Fitting a minibinder to a Flavobacteriales N-acetyltransferase domain

A surface that mixes oily rings with negative charges poses a chemical problem: a binder has to cover the rings without stranding the charges away from water or a polar partner. This site, on an N-acetyltransferase domain-containing protein from unclassified Flavobacteriales, presented phenylalanines, acidic side chains and a stretch of loop backbone. All structures and binding changes described here were computed, and none was measured.

Target sequence: MLVGKKIFLRAVLPIDVEKLLEWENDTENWEVSSTETMFTREEIAFFVASKQQIETHGQTRFMICLETEENTIGCIDLFDFNAEEKKIGVGILIGEKQHRRKGYAKEALCLLSNFCFNKLAISTIFSEILESNTSSIRLFESCGFVFKKTNLRNGKTMRYYELNPSTEN

Starting binder, 64 residues: MSFAEKFVRFLRESLGFTDEDFSEDNREDFIDTINSRSLFFRRFLRSQFGAPIEEMFDKLIEVV

Predicted starting complex, target first:
């Protein structure tokens, strides 16, 4: 559990299956998630029940919660952990539209970035963001992520960003 | 139980896969199905198998 001022991050739990299913099957999200088909409840349940330890499995999902563990507003993922390069990818979704643009995503991203640098000894956090996803671009830039290059993925332009530990501590 | 064994069990019990679905003739359909899911789910499976999506079918038939 990672505790911030307005939000906290916790691992996925069985109670999250319904909300995750709702968010993943919301077709408004499909372009940025590259989704083409609906998830079944069983697929989401299998994901939630699986072990997701960063150093062993290279990936984990955190739920973003307000006040209680049942009040979930989104999720934030770590993926593609590389122990040799000390590098990890990050992605974030605020699934509840009414909770967007209130600083929750920024707090979650900063909280998780500090965890990566301080507890996992990560030196580089990266993210790929669709060029058309201007709200996500603003978010990541506001957290200090630096644009490095453009990548082409399935005919779509992705902006590649990195964040490193502050040298000013 | 390995993740491959857990995933085969899930495919059979929850998605109705039969022994024929694990034949080599179904490799491409399996990969297409995985690639139709969201990026997070593909990242999850890739991390758990420790292999690219294109090689996951090989991991499954090893335990069938």
């Amino acid at each position: 559990m990672l505790v911030g001022k307005k939000i906290f991050l916790r691992a996925v739990l069985p109670i999250d299956v319904e909300k995750l299913l709702e968010w993943e099957n919301d077709t408004e999200n499909w372009e940025v998630s590259s989704t083409e088909t609906m998830f079944t409840r069983e697929e989401i349940a299998f994901f939630v029940a699986s072990k997701q330890q960063i150093e062993t499995h290279g990936q984990t999902r955190f739920m973003i919660c307000l006040e209680t563990e049942e009040n979930t507003i989104g999720c934030i993922d770590l993926f593609d952990f590389n122990a040799e390069e000390k590098k990890i990818g990050v992605g974030i979704l605020i699934g509840e539209k009414q909770h967007r643009r209130k600083g929750y995503a920024k707090e979650a991203l900063c909280l998780l970035s500090n965890f990566c640098f301080n507890k996992l000894a990560i030196s580089t956090i990266f993210s790929e963001i669709l060029e058309s996803n201007t709200s996500s671009i603003r978010l990541f830039e506001s957290c200090g992520f630096v644009f490095k290059k453009t990548n082409l993925r399935n005919g779509k332009t992705m902006r590649y960003y990195e964040l490193n530990p502050s040298t000013e501590n | 139980m390995s993740f491959a064994e857990k995933f085969v069990r899930f495919l059979r019990e929850s998605l109705g896969f039969t022994d024929e679905d694990f034949s080599e003739d179904n490799r491409e359909d399996f990969i297409d199905t995985i690639n139709s899911r969201s990026l997070f789910f593909r990242r999850f499976l890739r991390s758990q198998f420790g292999a690219p999506i294109e090689e996951m079918f090989d991991k499954l038939i090893e335990v069938v």

The binder's first helix lay against target F46, the end of its second helix hydrogen-bonded to target E36 and T37, and its third helix ran across target F39 and F47 and reached D80. Each trial mutated the best design so far, called the template, and was compared with it.

Trial 1. F10D with R43K ranked far lower. In helix 1, binder F10 had rested against target E42, E43 and F46, whereas aspartate kept no stable contact, plausibly repelled by the glutamates. In helix 3, K43 traded packing against target F79 for a salt bridge to D80, while binder R46 lost its own. Neither mutation was tested alone.

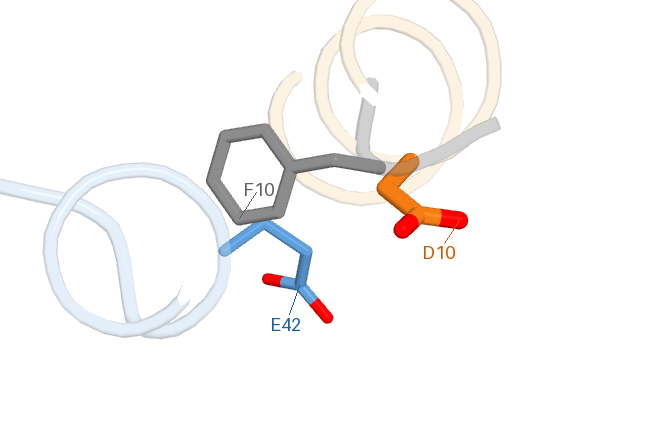
F10D beside target E42, with the old binder overlaid on the new pose, the old side chain gray, the new one orange and the target blue. In every panel, a dashed line is a polar contact in that particular model; the text follows the consensus of the predictions, so the two can differ.

Trial 2. F44N with Q48T gave a large predicted loss. In helix 3, binder F44 had touched target F46, F47, S50 and Q59, while Q48 had met target H57 and hydrogen-bonded to the K51 backbone. The mutant could not be placed reliably; the smaller side chains may have fallen short of these partners.

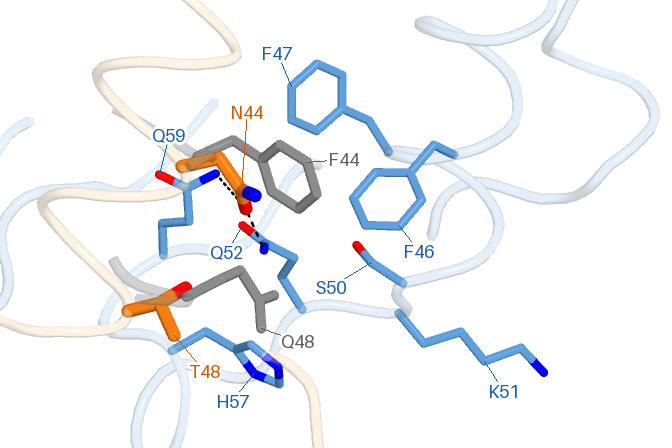
F44N and Q48T with target F46, F47, S50, K51, H57 and Q59.

Trial 3. R43V underperformed in silico. Valine lay against target F79 just as arginine had, so the contacts did not explain the result. Removing a positive charge near an acidic surface was one possible cause.

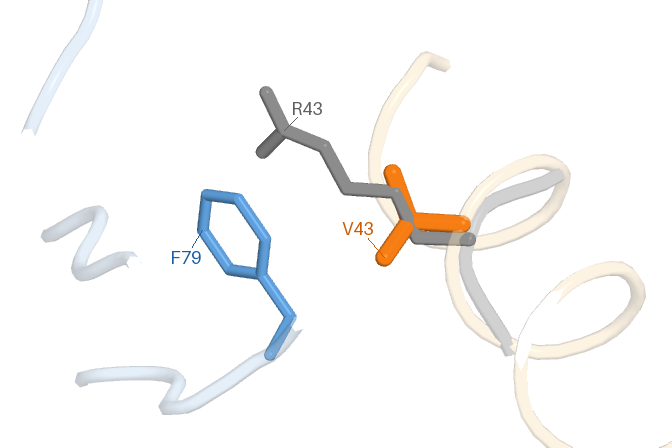
R43V beside target F79.

Trial 4. F41G with F44I made a much poorer predicted binder. Binder F41, in helix 3, had covered target F39, but glycine only grazed target F47, which was also the sole partner left to I44. Despite new contacts elsewhere, binder S36 and L39 lost hydrogen bonds to the target loop, suggesting that removing both rings disturbed the wider fit.

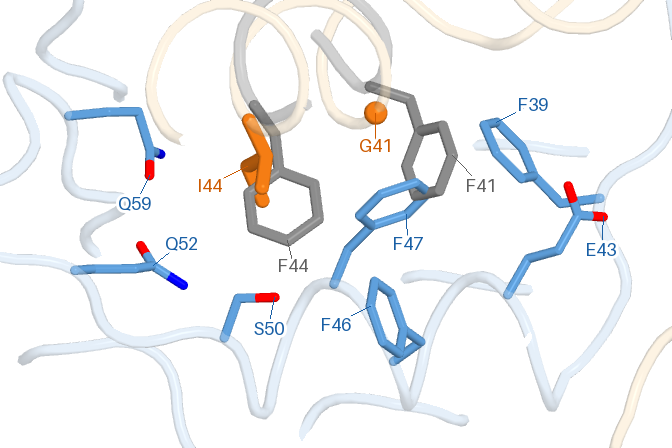
F41G and F44I with target F39, F46, F47, S50 and Q59.

Trial 5. F44Y was expected to reduce affinity sharply. Tyrosine kept target F47 and Q59 and hydrogen-bonded to S50, but lost F46, and binder F40 came away from target F39. The extra hydroxyl apparently cost more in aromatic packing than its hydrogen bond repaid.

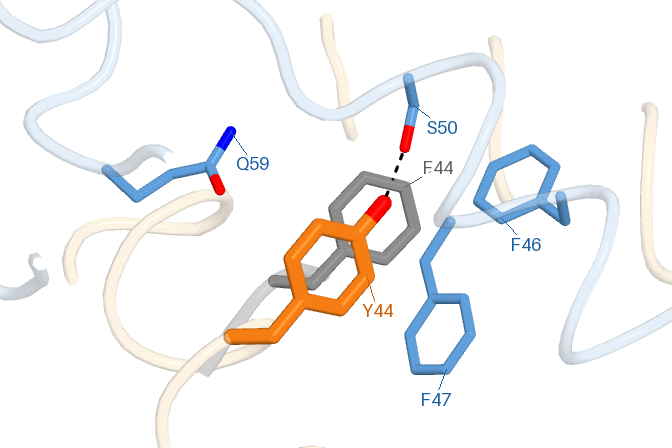
F44Y among target F46, F47, S50 and Q59.

Trial 6. F41V with F44W ranked far below the template. The ring facing target F39 became a small branched group, the one facing target F46 and F47 grew, and no trustworthy complex emerged. Both replacements were hydrophobic, so shape probably mattered as well as oiliness.

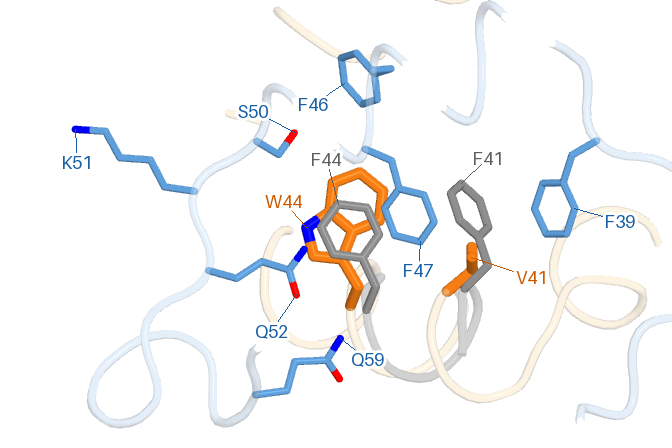
F41V and F44W with target F39, F46, F47, S50 and Q59.

Trial 7. K6V with R37I underperformed badly in silico. Binder K6, in helix 1, had only brushed target F46. R37, in the loop before helix 3, had hydrogen-bonded to target T37, leaned on F39 and formed a salt bridge with E43. Isoleucine's side chain could supply neither polar interaction, although the mutant's placement was too uncertain to show its contacts.

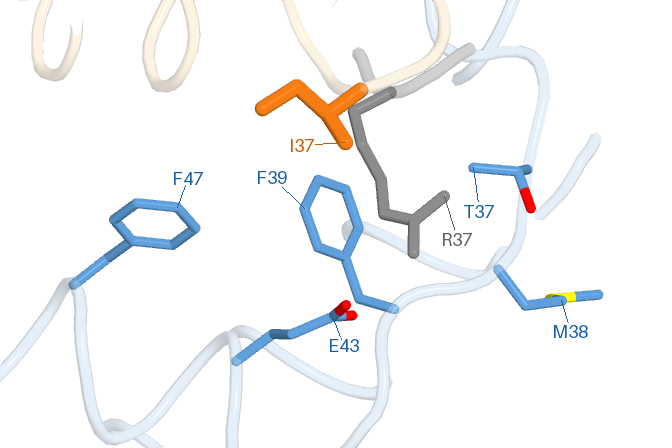
R37I with target T37, M38, F39 and E43.

Trial 8. L39N produced a large predicted loss. Early in helix 3, binder L39 had shared a backbone hydrogen bond with target S33. Asparagine held no lasting contact, and the backbone bond between binder S36 and target E36 also vanished. Being less suited to helices than leucine, asparagine may have shifted the main chain.

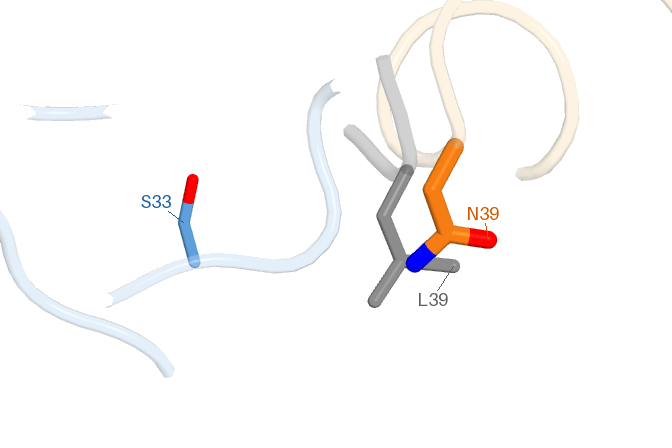
L39N beside target S33.

Trial 9. F7L with F10K ranked much lower. Both helix 1 rings had pressed against target F46. Lysine could in principle have paired with target E42 or E43, but no dependable binding arrangement was found, hinting that a complementary charge could not replace the two rings.

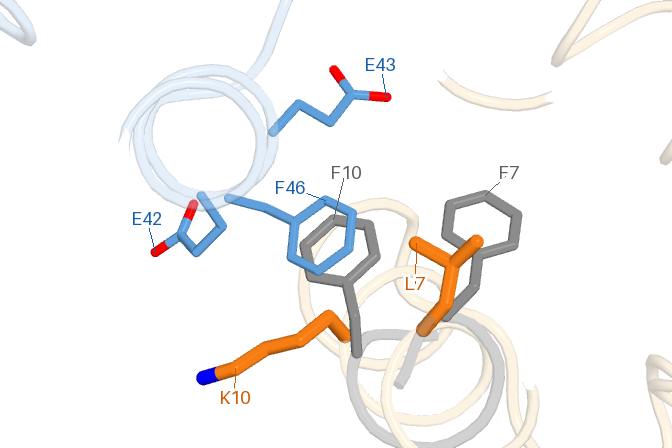
F7L and F10K with target E42, E43 and F46.

Trial 10. R46L with Q48L was expected to reduce affinity greatly. These helix 3 leucines could reproduce neither the salt bridge from binder R46 to target D80 nor a glutamine's hydrogen bond to the target K51 backbone. That offered a possible explanation, though the mutant's contacts remained unresolved.

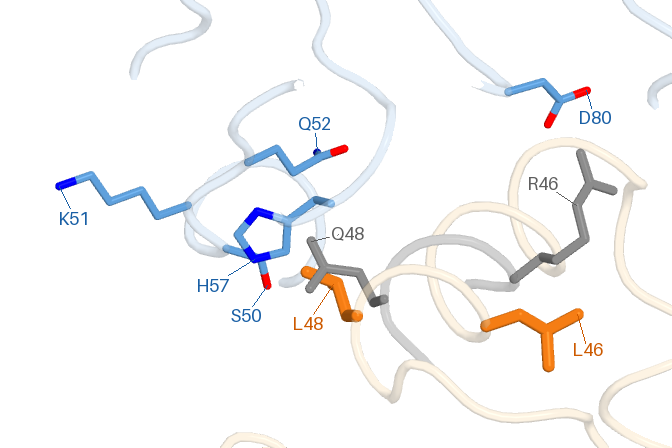
R46L and Q48L with target K51, H57 and D80.

Trial 11. R37K outperformed the template in silico. Lysine preserved the salt bridge to target E43 and the packing against F39, while its hydrogen bond went to the M38 backbone in place of T37. Binder S38 and R42 gained hydrogen bonds to target E24 and the S34 backbone, respectively. The slimmer cation may have let the loop settle more snugly, and this design became the template.

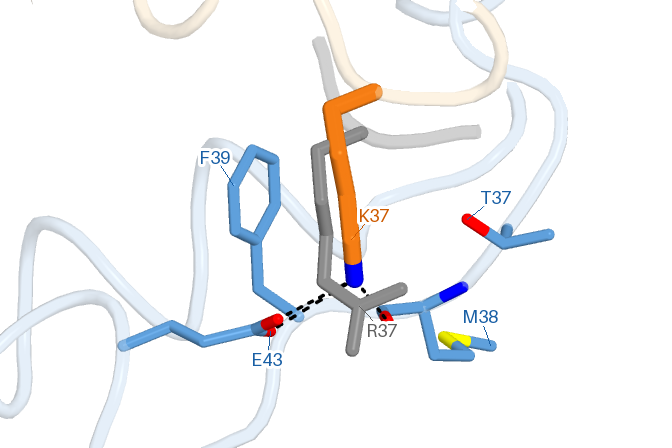
R37K with target T37, M38, F39 and E43.

Trial 12. K37Y with F40L was a far poorer predicted binder. Tyrosine still touched target F39 and E43, but a hydrogen bond replaced the salt bridge. In helix 3, binder F40 had nestled among target E24, F39, F47 and R61, whereas leucine reached only D77. Either change could have been responsible.

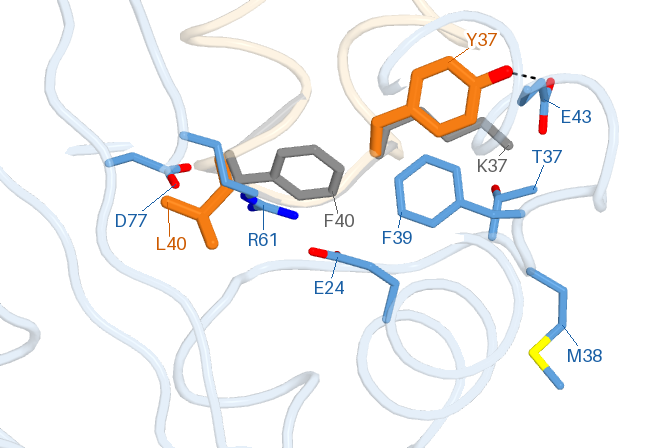
K37Y and F40L with target E24, F39, E43, R61 and D77.

Trial 13. F7V with K37F brought a steep predicted loss. The pair removed a ring from against target F46 and the charge that had paired with target E43. Where the new side chains sat could not be established.

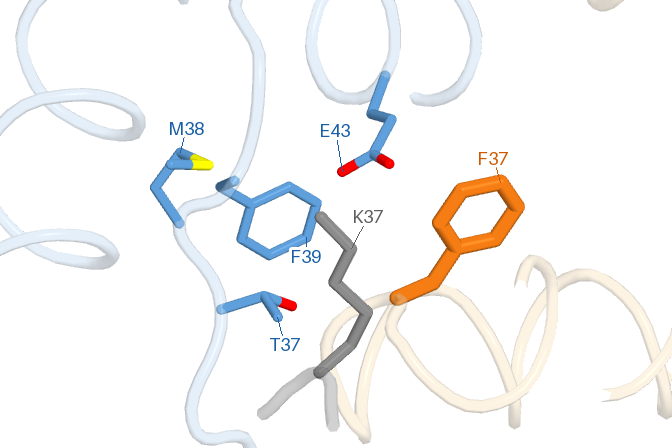
K37F with target T37, M38, F39 and E43.

Trial 14. F3V with R43L ranked far lower. Binder F3, in helix 1, had contacted target F46, and in this template R43 had both touched target F79 and hydrogen-bonded to the E128 backbone. The mutant had no convincing docked position, leaving the lost ring and the lost arginine as joint suspects.

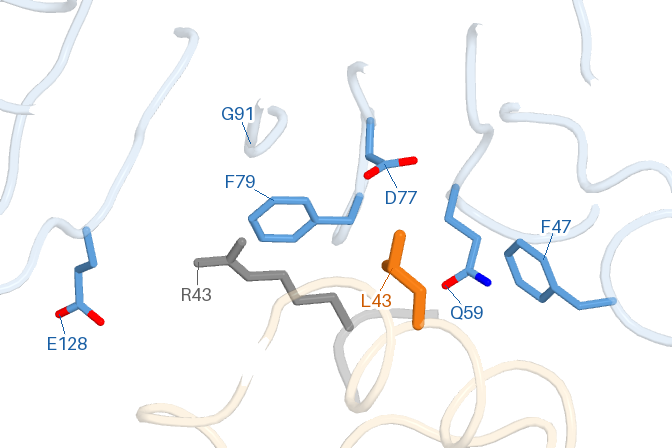
R43L with target D77, F79 and E128.

Trial 15. K37Q underperformed heavily in silico, and its binding geometry was uncertain. Glutamine could still donate hydrogen bonds, as lysine had to the target M38 backbone, but could not form the salt bridge to E43. This single mutation gave the clearest sign that binder position 37 needed a positive charge.

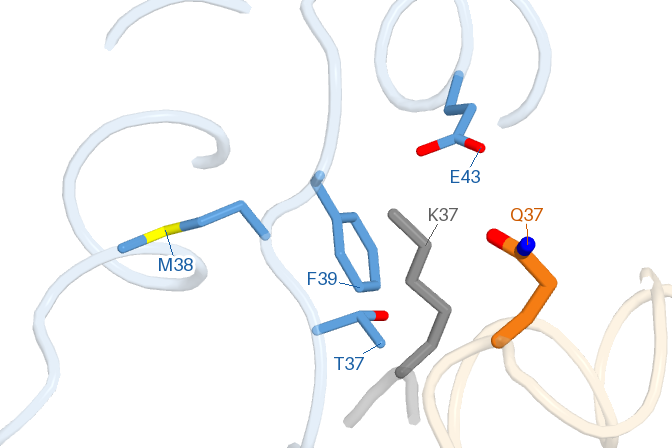
K37Q with target T37, M38, F39 and E43.

Trial 16. F41W with S47G was expected to enhance affinity. Where binder F41 had touched only target F39, the broader tryptophan spanned F39, E43 and F47. In helix 3 of the template, S47 had met target G58 and Q59 and hydrogen-bonded to D80; glycine merely skimmed H57. The wider aromatic coverage was a plausible explanation, but neither mutation was isolated. Both were carried into the new template.

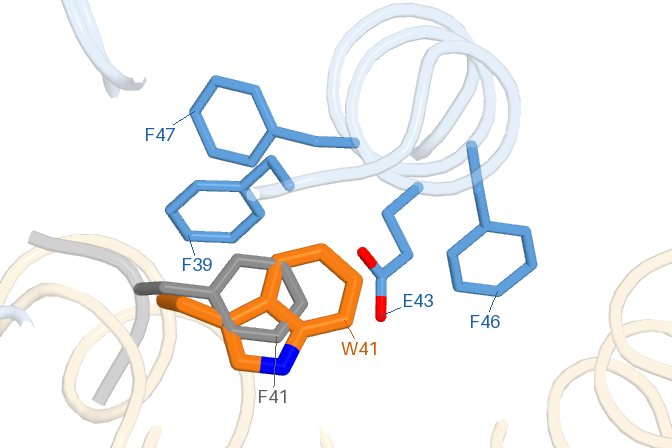
F41W with target F39, E43, F46 and F47.

Trial 17. R42M ranked about level with the template and was not kept. In helix 3, methionine gave up arginine's hydrogen bond to the target S34 backbone and scarcely reached R153. Binder L39 lost its contacts with target S33 and S34, while binder N35 gained one with target N154. The contacts did not explain why these losses were tolerated, but the result suggested that the S33 bond alone could not account for trial 8.

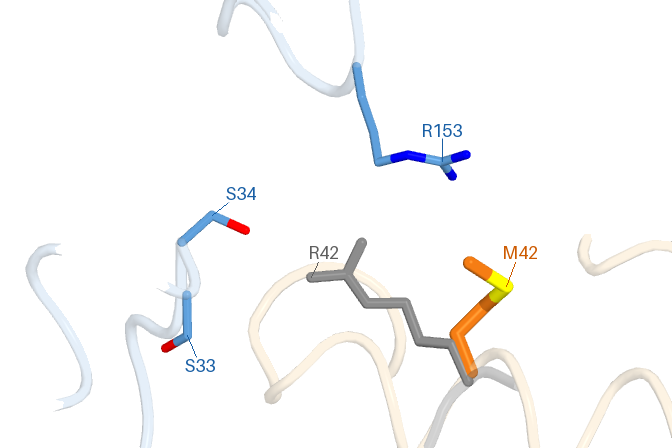
R42M with target S33, S34 and R153.

Trial 18. R42K with Q48Y led to a large predicted loss. Lysine lost the hydrogen bond to target S34 and only grazed N154, and binder L39 also parted from target S34. Tyrosine actually added contacts, lying against target S50, K51 and H57 and hydrogen-bonding to the K51 and Q52 backbones. Since R42M had shed the S34 contacts with little effect, the contacts offered no clear cause.

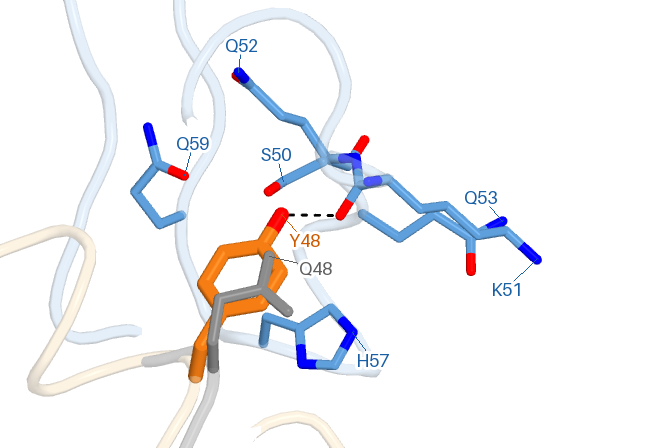
Q48Y with target S50, K51, Q52 and H57.

The best design overall carried R37K, F41W and S47G. It ranked far higher than the starting binder, and its interface was predicted with confidence.

Final sequence: MSFAEKFVRFLRESLGFTDEDFSEDNREDFIDTINSKSLFWRRFLRGQFGAPIEEMFDKLIEVV

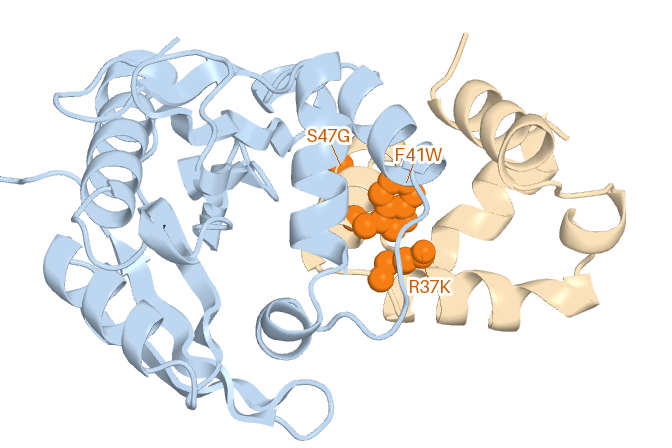
The whole final complex, with the target pale blue, the binder pale orange and the side chains that differ from the start as orange spheres.

What did this target want from a binder? The predictions favored aromatic side chains over its phenylalanines: binder F3, F7 and F10 around target F46, binder F40 and W41 across target F39 and F47, and binder F44 against target F46 and F47. The evidence was most direct at binder position 44, where even an added hydroxyl was heavily penalized. The other rings were changed only in double mutants, and W41 arrived together with G47.

Around those rings, the predictions favored positive charge at binder position 37, with lysine ahead of arginine, to meet target E43. They also preferred leucine to asparagine at binder position 39, which joined S36 in holding the target's loop backbone, and arginine to valine at position 43. Binder R46 and Q48 supplied polar contacts to target D80 and K51, though their separate value was untested, and position 42 tolerated methionine. The changes to avoid, by these predictions, were shrinking the rings, neutralizing position 37, probably placing an acid beside target E42 and E43, and trading close aromatic packing for an extra hydrogen bond.